Antibody Fv design against a Mesorhizobium 4'-phosphopantetheinyl transferase family protein

Target, a 4'-phosphopantetheinyl transferase family protein from an unclassified Mesorhizobium (possibly one domain of it): MTANQRERALIARQTALPPDRLATLLFSAKETLFKGLYPVVRRFFGFDCAELRTPPANRCLRLHLTQTLCRELPAGESYDIRFNTTADWVLTWLAVHRLLRQA

Starting heavy and light chains, each numbered sequentially: VH: EVQLVESGGALVQPGRSLRLSCAASGFTLSDLSMHWVRQAPGKGLEWVSGIRLISGSIGYADSVKGRFTISRDNAKNSLYLQVNSLRAEDTALYYCVKDGQDDDPDYYYPSLLYYWGQGTLVTVSS VL: DIVMTQFPLSLPVTPGEPASISCRSSQSLVTFNGENLLDWYLQKPGQSPQLLIYLVSNRFSGVPDRFSGSGSGTDFTLKISRVEAEDVGVYYCMQSVGWPTFGQGTRLEIK

A model of the two together, with the target as the first chain:
Amino acid sequence: MTANQRERALIARQTALPPDRLATLLFSAKETLFKGLYPVVRRFFGFDCAELRTPPANRCLRLHLTQTLCRELPAGESYDIRFNTTADWVLTWLAVHRLLRQA
Amino acid sequence: EVQLVESGGALVQPGRSLRLSCAASGFTLSDLSMHWVRQAPGKGLEWVSGIRLISGSIGYADSVKGRFTISRDNAKNSLYLQVNSLRAEDTALYYCVKDGQDDDPDYYYPSLLYYWGQGTLVTVSS
Amino acid sequence: DIVMTQFPLSLPVTPGEPASISCRSSQSLVTFNGENLLDWYLQKPGQSPQLLIYLVSNRFSGVPDRFSGSGSGTDFTLKISRVEAEDVGVYYCMQSVGWPTFGQGTRLEIK
């Protein structure tokens, strides 16, 4: 079972989402994390740099870094990606403690 | 000008508590990760505690977990370390350390531990 | 915790001669893109520590070019090509892959 397949199975334990919605939610969560962390890392890093290790709870996906991205972002650090779903779309968001400055 | 001024160190008996303070000026403390580092007399540097900027994660060295609590007050631009149940081995000069540089035109600049205060001395003795 | 081990702990040096300080980490200091999060600090007598070398080999502003750093993974070295009297102090390596940890320090003295 691939890492992506394992992550989607974790989401399926706590949701009744169809398979395409599970994939969309996981993708959206990792994209949200990438956008939140990119201003600090300032280098491309792939979705394999984060993984879901536990089922969702309270409409939250907890993603863990699988590698150290920079001195502020060590391997094992976790980020709570909150989510909401409808029949037509998925929304994910991340709150960080630092205000990210706009370019 | 960047300044970090530590205070609250004292001579105390084992088992007592202190609150160490670090007043920051010349930068906004909440824009950076902050740390406490200590140095026992004649000994090396030991990282004690820190707050990460992005995640807000708080960490402690194993030697102080459960006894020390780091916090900050953004309105006062100050960092604190509550040091409880003090032991003789906690005797040290406690530094407040800023990682990062406010005067860098790229404020996404990855932080370095290069601004250190003068330290506040805690002596734990019977 | 990542343990940082320095050697030697004491380094008496004749002025004008080279010096070398080693630092070993208990685990790799490499990030996802190959950088090593290893810095060197100098604490001169009676002073707070000051940054000397960052990211293994980059001299901080104002640091003379007689200082150089090298290494990767778990093994790192600080070299001084020609020791001067102003170089006296305690040298520390520090990792920041996780929460920072320091080596024990190497005391450099003029003999």

All structures and outcomes here were computed, and none was confirmed by experiment.

The first candidate had histidine in place of heavy Arg52 in CDR-H2. The arginine formed a salt bridge with target Glu77, hydrogen-bonded to the Arg71 backbone and lay against Pro74. Predicted affinity was far lower, so the starting design remained the running best. The complex could not be modelled reliably. Histidine, shorter and mostly uncharged, probably could not sustain those polar contacts.

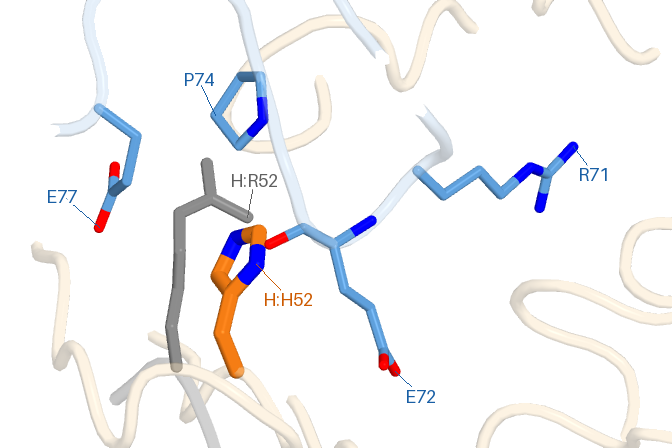
Histidine (orange) in place of heavy Arg52 (gray), with target Arg71, Glu72, Pro74 and Glu77 (blue). Each close-up shows one of several predicted models, with close polar atoms joined by dashes; the discussion ignores those that don't recur across predictions.

Next came asparagine in place of light Asp39, a CDR-L1 residue salt-bridged to target Arg71. This candidate ranked lower and was dropped. Its binding position was uncertain, but since asparagine keeps roughly the same shape, the missing negative charge was the likely cause.

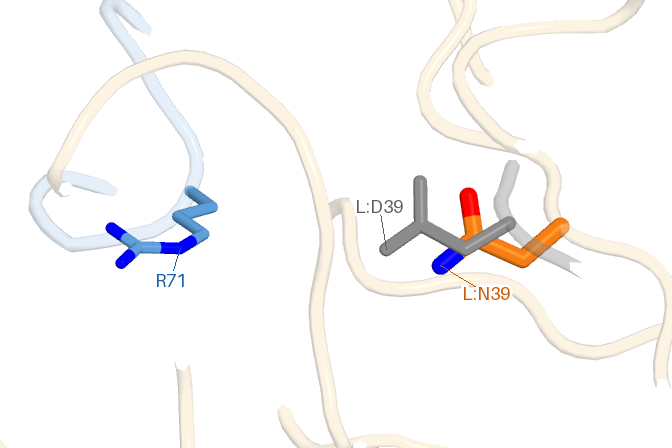
Asparagine in place of light Asp39, with target Arg71.

Asparagine was also tried in place of heavy Asp31 in CDR-H1, which paired with target Arg101. The prediction was about level, and the running best stood. Asn31 made no lasting contact, and heavy Ile54 lost a backbone hydrogen bond to target His97. Apparently this salt bridge contributed little.

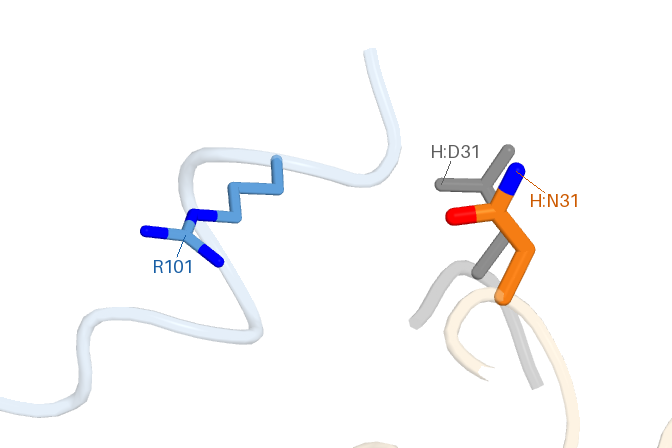
Asparagine in place of heavy Asp31, with target Arg101.

Light Asn33 in CDR-L1 rested against target Arg43. With phenylalanine in its place, the candidate came out ahead in the prediction and became the running best. The ring kept Arg43 and reached Val41, Phe44, Phe45 and Leu69, while neighbouring light Phe32 gave up Val41. It probably covered this largely hydrophobic patch better than a small amide could.

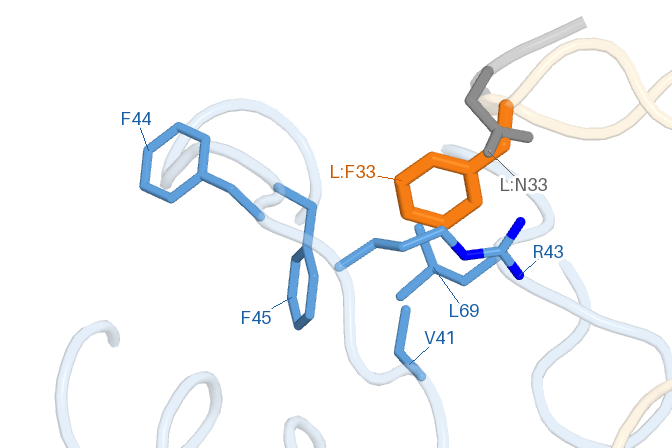
Phenylalanine in place of light Asn33, with target Val41, Arg43, Phe44, Phe45 and Leu69.

The next candidate had aspartate in place of heavy Ser57 in CDR-H2 and, in CDR-H3, phenylalanine in place of Tyr109, asparagine in place of Ser111 and methionine in place of Leu112. Ser57 hydrogen-bonded to target Glu77, Tyr109 to Arg43 and Ser111, through its backbone, to Arg71; Leu112 grazed Arg71 and Glu72. The combination underperformed in silico and was discarded. Asp57 sat against the like-charged Glu77, Phe109 lost contact, and Asn111 and Met112 only brushed Arg71. Repulsion and lost hydrogen bonds could both have contributed.

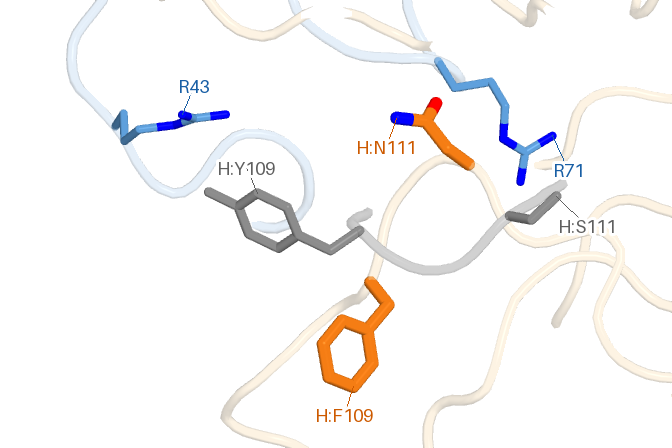
Phenylalanine in place of heavy Tyr109 and asparagine in place of heavy Ser111, with target Arg43 and Arg71.

Aspartate went in place of heavy Pro110, a CDR-H3 residue that just reached target Arg71. The ranking hardly moved, and the proline stayed. Asp110 found no steady partner. Light Ser96 gained a hydrogen bond to Arg71, while heavy Asp99 lost its salt bridge there and heavy Asp31 its backbone bond to target Arg98. These changes may have offset one another.

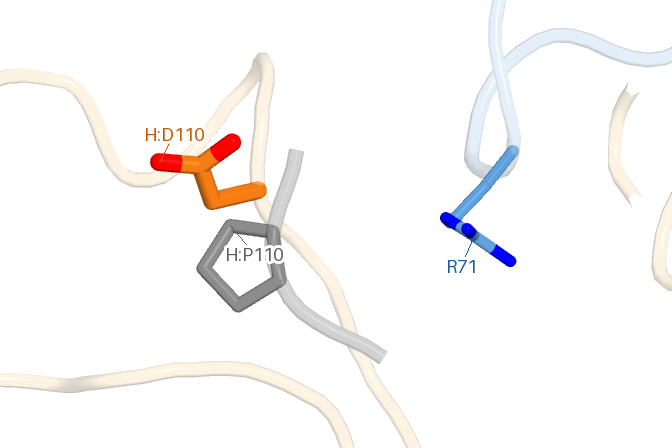
Aspartate in place of heavy Pro110, with target Arg71.

Heavy Ile54 in CDR-H2 nestled against target Val40 and Leu73. Aspartate in its place was predicted to impair binding severely and was not kept. No dependable complex emerged. A carboxylate is costly to bury against aliphatic side chains, which may explain the loss.

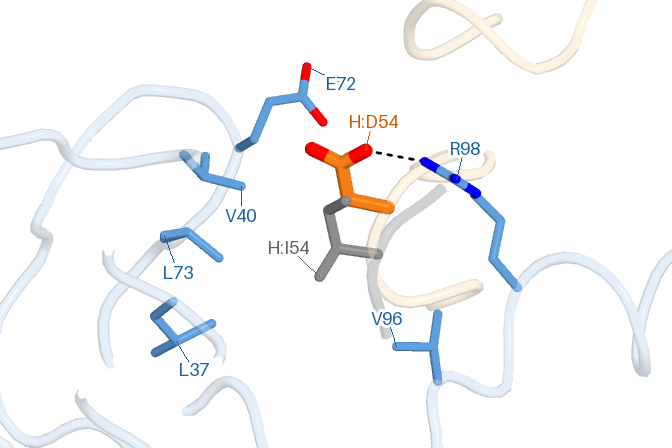
Aspartate in place of heavy Ile54, with target residues including Val40, Glu72 and Leu73.

In the same loop, phenylalanine was tried in place of heavy Gly56, which skimmed target His97. Predicted affinity was essentially unchanged, as was the running best. The ring settled on His97, and heavy Asp31 lost its backbone bond to target Arg98. There seemed to be room for bulk here but little reward.

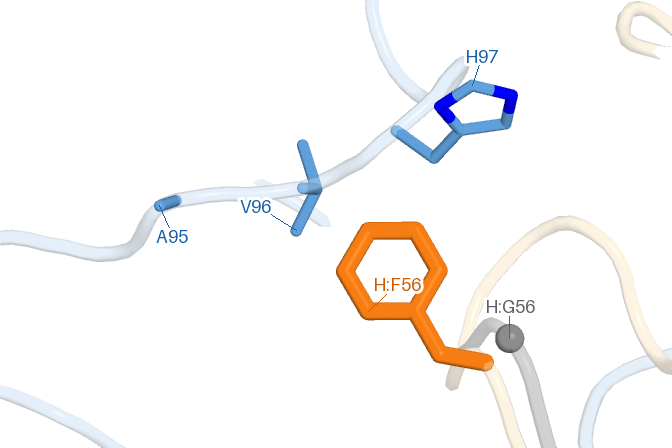
Phenylalanine in place of heavy Gly56, with target Ala95, Val96 and His97.

Another candidate combined glutamine in place of heavy Ile54, asparagine in place of heavy Ser111, phenylalanine in place of heavy Leu112 and histidine in place of light Thr31 in CDR-L1. Ile54 had touched target Val40 and Leu73, Ser111 had bonded to Arg71, Leu112 had grazed Arg71 and Glu72, and Thr31 had lain on Thr68 and Leu69. It ranked far lower and was set aside. Its placement was unreliable. A polar residue at heavy 54 was again suspect, though the other replacements may have shared the blame.

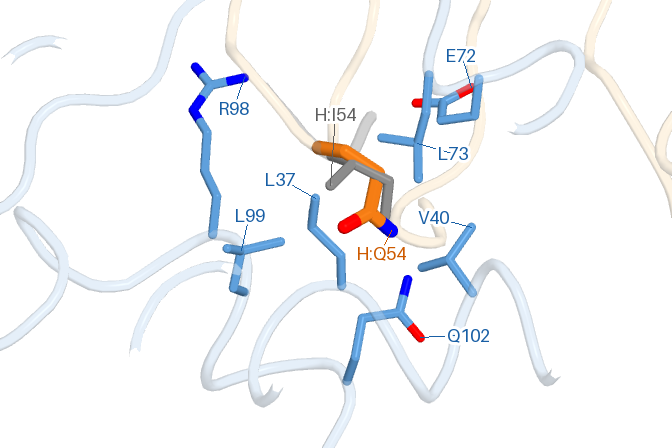
Glutamine in place of heavy Ile54, with target residues including Leu37, Val40 and Leu73.

Isoleucine in place of heavy Tyr109, leucine in place of heavy Pro110 and valine in place of heavy Leu112 were then joined by glycine in place of light Phe33. Tyr109 bonded to target Arg43, Pro110 and Leu112 lightly touched Arg71, and Phe33 covered the patch around Val41 and Leu69. This set came out behind in the prediction and went no further. Ile109 and Leu110 made no steady contact, Val112 brushed Arg71, and Gly33 had only a backbone bond to Arg43. New CDR-H3 contacts with target Val40 and Arg42 did not compensate. Losing the previously helpful ring probably contributed.

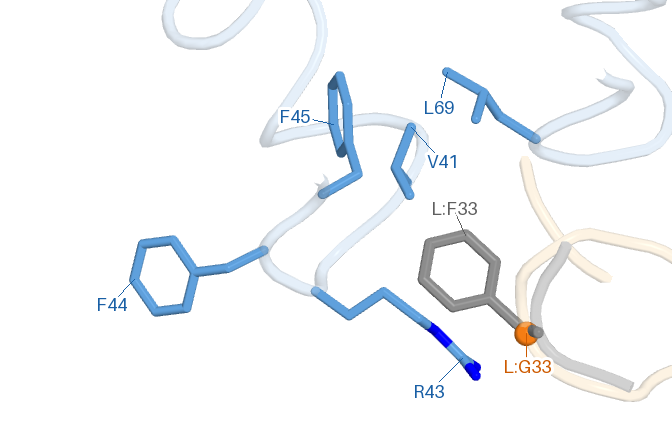
Glycine in place of light Phe33, with target Val41, Arg43, Phe44, Phe45 and Leu69.

The following candidate carried aspartate in place of heavy Arg52, glutamine in place of heavy Leu53, phenylalanine in place of heavy Asp102 in CDR-H3 and tryptophan in place of light Phe33. Arg52 paired with target Glu77, Leu53 contacted Glu72 and Arg98, Asp102 grazed Arg98, and Phe33 lay on its hydrophobic patch. It underperformed badly in silico and was abandoned. No trustworthy structure resulted. Reversing the charge facing Glu77 was a plausible cause, so tryptophan could not be judged separately.

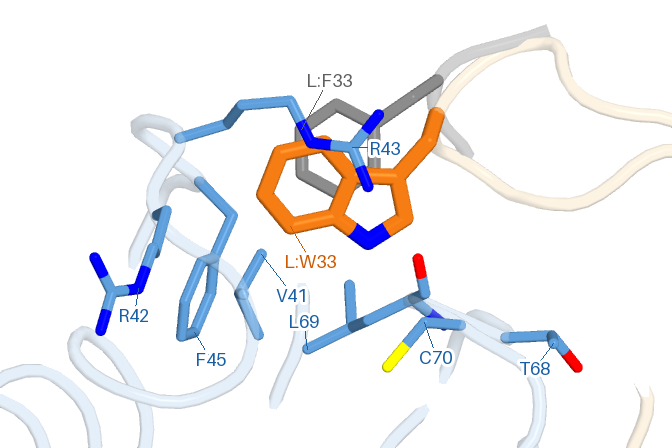
Tryptophan in place of light Phe33, laid onto the earlier design's pose, with target residues including Val41, Arg43, Phe45 and Leu69.

Arginine was tried in place of heavy Ser30, a CDR-H1 residue with no steady target contact. This replacement was predicted to improve binding and joined light Phe33 in the running best. Arg30 lay against Pro39, in a target helix, and hydrogen-bonded to its backbone. The added reach apparently outweighed any repulsion from nearby target Arg42.

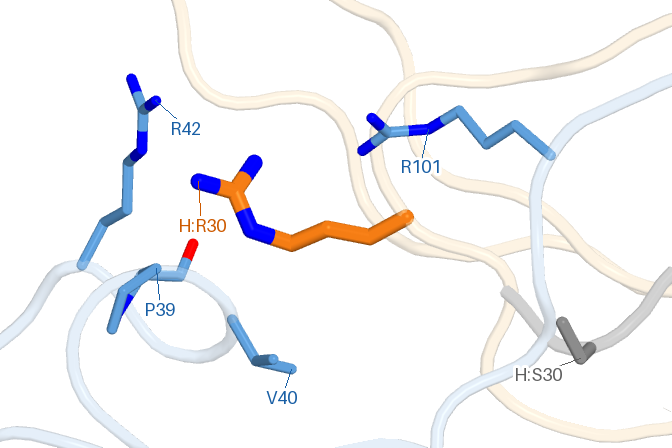
Arginine in place of heavy Ser30, with the old binder laid onto the new pose, near target Pro39, Val40, Arg42 and Arg101.

Serine in place of heavy Asp102 and glutamine in place of heavy Leu112 came together with threonine in place of light Ser96 and alanine in place of light Val97, both in CDR-L3. Asp102 by then had no steady contact, Leu112 grazed target Arg71, Ser96 rested on it, and Val97 skimmed Thr68 and Pro74. The candidate outperformed the running best in silico and succeeded it. Gln112 made a backbone hydrogen bond to Arg71, Ser102 brushed Arg42, and the light-chain contacts were much as before. The new bond may have helped, but no replacement could be credited alone.

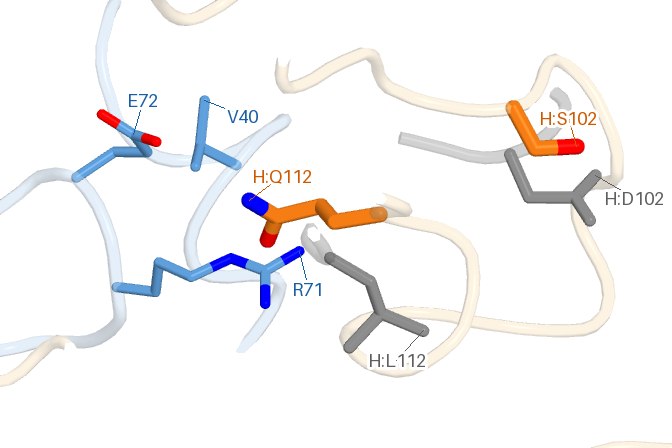
Glutamine in place of heavy Leu112 and serine in place of heavy Asp102, with the old binder laid onto the new pose, near target Val40, Arg71 and Glu72.

Heavy Leu32 in CDR-H1 now sat against target Val40 and Glu72. With tyrosine in its place, predicted affinity was much lower, and the leucine was retained. The binder shifted, and Tyr32 made no steady contact. Heavy Arg30 left target Pro39 and heavy Arg52 lost Glu72, although heavy Leu53 and Ile54 gained contacts. The ring may have been too large for the leucine's space.

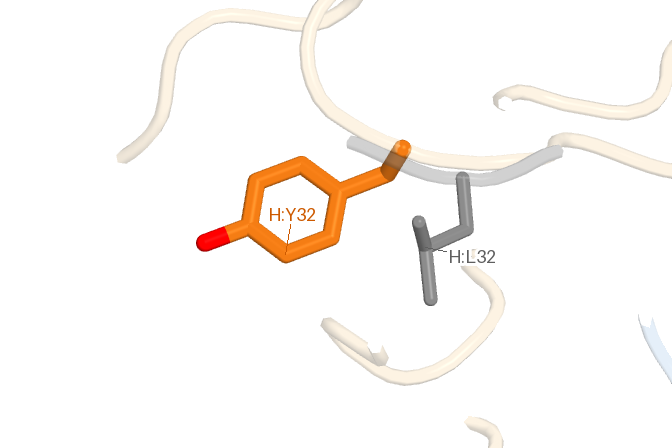
Tyrosine in place of heavy Leu32, with the old binder laid onto the new pose and no target residue close enough to draw.

Lysine then went in place of heavy Tyr109, which at this stage lay on target Cys70 and Arg71 and bonded to the Arg71 backbone. The candidate ranked about equally and was not adopted. Lys109 had no lasting contact, so the contacts did not explain the tie; the tyrosine may have mattered less than it appeared to.

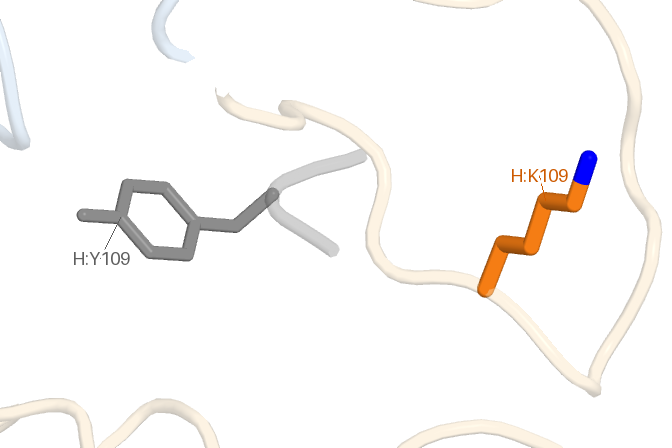
Lysine in place of heavy Tyr109, with the old binder laid onto the new pose and no target residue near enough to show.

A further candidate had leucine in place of heavy Arg52, asparagine in place of heavy Tyr108, glutamate in place of heavy Tyr114 and proline in place of light Asp39. Arg52 formed salt bridges with target Glu72 and Glu77, the CDR-H3 tyrosines lay on Arg42 and Arg71 respectively, and Asp39 paired with Arg71. It fell far behind in the prediction and was rejected. The binding arrangement was unresolved. Replacing Arg52 or Asp39 alone had already hurt, making their lost charges likely contributors.

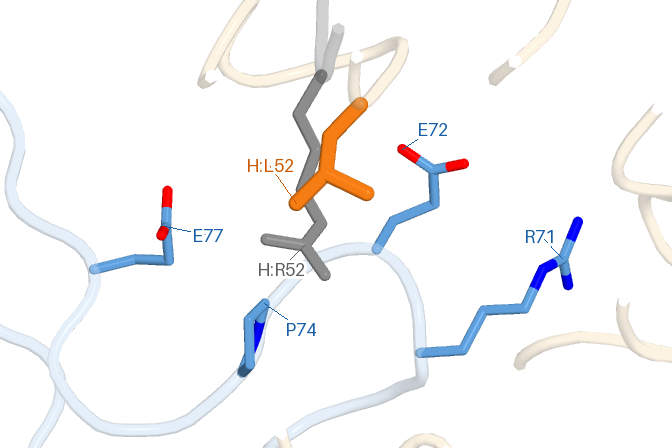
Leucine in place of heavy Arg52, with target Arg71, Glu72, Pro74 and Glu77.

Glycine was tested in place of light Leu37, a CDR-L1 residue pressed against target Cys70 and Arg71. It ranked lower, leaving the running best intact. Gly37 lost contact, and the salt bridges from heavy Arg52 to target Glu72 and heavy Asp99 to Arg71 disappeared, despite new contacts from heavy Tyr108 and Ser111. The leucine probably helped hold this target loop in position.

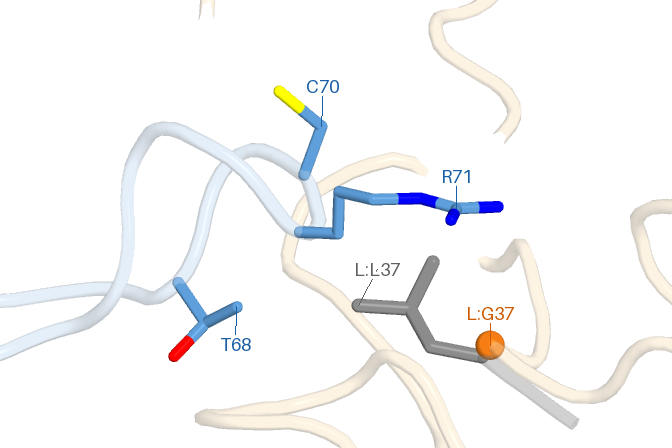
Glycine in place of light Leu37, with target Thr68, Cys70 and Arg71.

Aspartate in place of heavy Ser55 in CDR-H2 was combined with leucine in place of heavy Tyr114, methionine in place of light Phe32 and tyrosine in place of light Asp39. Ser55 bonded to target Glu77 and touched Tyr79, while Tyr114 and Asp39 engaged Arg71. Phe32 contacted Phe45, Cys49, Gln67 and Leu69, with a backbone bond to Thr68. Predicted binding was greatly impaired, and the candidate was dropped. No credible complex formed. An acid beside Glu77 and the loss of Asp39's charge were plausible causes, though not separable from the rest.

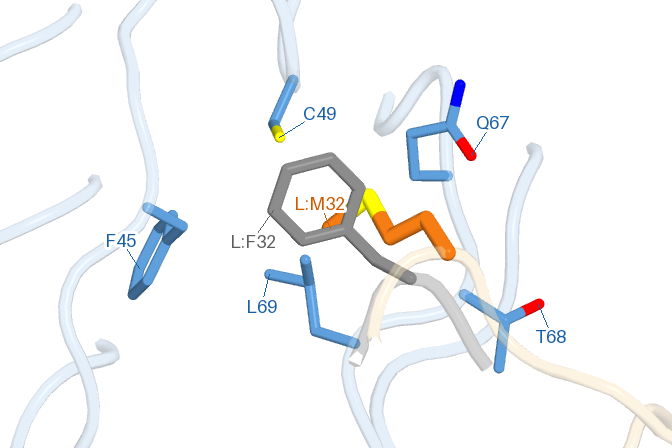
Methionine in place of light Phe32, laid onto the earlier design's pose, with target Phe45, Cys49, Gln67, Thr68 and Leu69.

The best design overall carried heavy Arg30, Ser102 and Gln112 with light Phe33, Thr96 and Ala97. It ranked far higher than the start, and its interface was predicted with confidence.

Its sequences were: VH: EVQLVESGGALVQPGRSLRLSCAASGFTLRDLSMHWVRQAPGKGLEWVSGIRLISGSIGYADSVKGRFTISRDNAKNSLYLQVNSLRAEDTALYYCVKDGQSDDPDYYYPSQLYYWGQGTLVTVSS VL: DIVMTQFPLSLPVTPGEPASISCRSSQSLVTFFGENLLDWYLQKPGQSPQLLIYLVSNRFSGVPDRFSGSGSGTDFTLKISRVEAEDVGVYYCMQTAGWPTFGQGTRLEIK

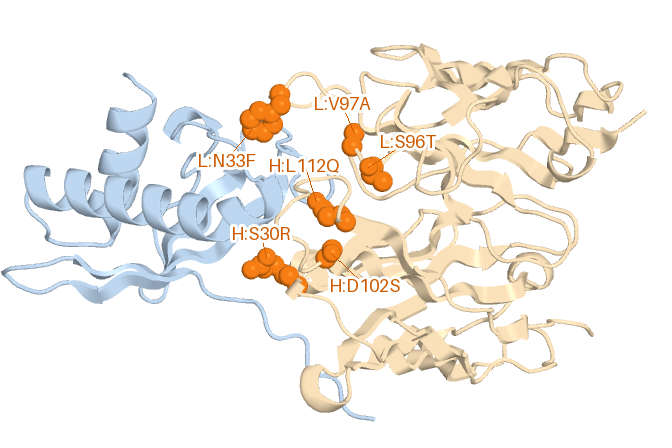
The whole final complex, with the target pale blue, the binder pale orange and side chains differing from the start as orange spheres.

Overall, the predictions favored complementary charges around target Arg71, Glu72 and Glu77. Arg71 was best served by an acid at light 39 and hydrophobic support from light Leu37, with heavy Asp99, Gln112 and Tyr114 also surrounding it. The glutamates favored arginine at heavy 52, accompanied by small hydrogen-bonding serines at heavy 33, 55 and 57.

The predictions also favored phenylalanine at light 33, beside light Phe32, to cover the patch around target Val41, Phe45 and Leu69. Aliphatic side chains suited heavy 32 and 54, which ended against target Val40 and Tyr79 respectively, and a long arginine at heavy 30 usefully reached Pro39. Heavy 31, 56, 109 and 110 each tolerated the single replacement tried.

The changes to avoid, on these predictions, were removing the charge at heavy 52 or light 39, making heavy 54 polar, putting a bulky ring at heavy 32 and stripping the side chain from light 37. Acids facing target Glu77 and glycine at light 33 also looked unfavorable, although they were tried only alongside other replacements.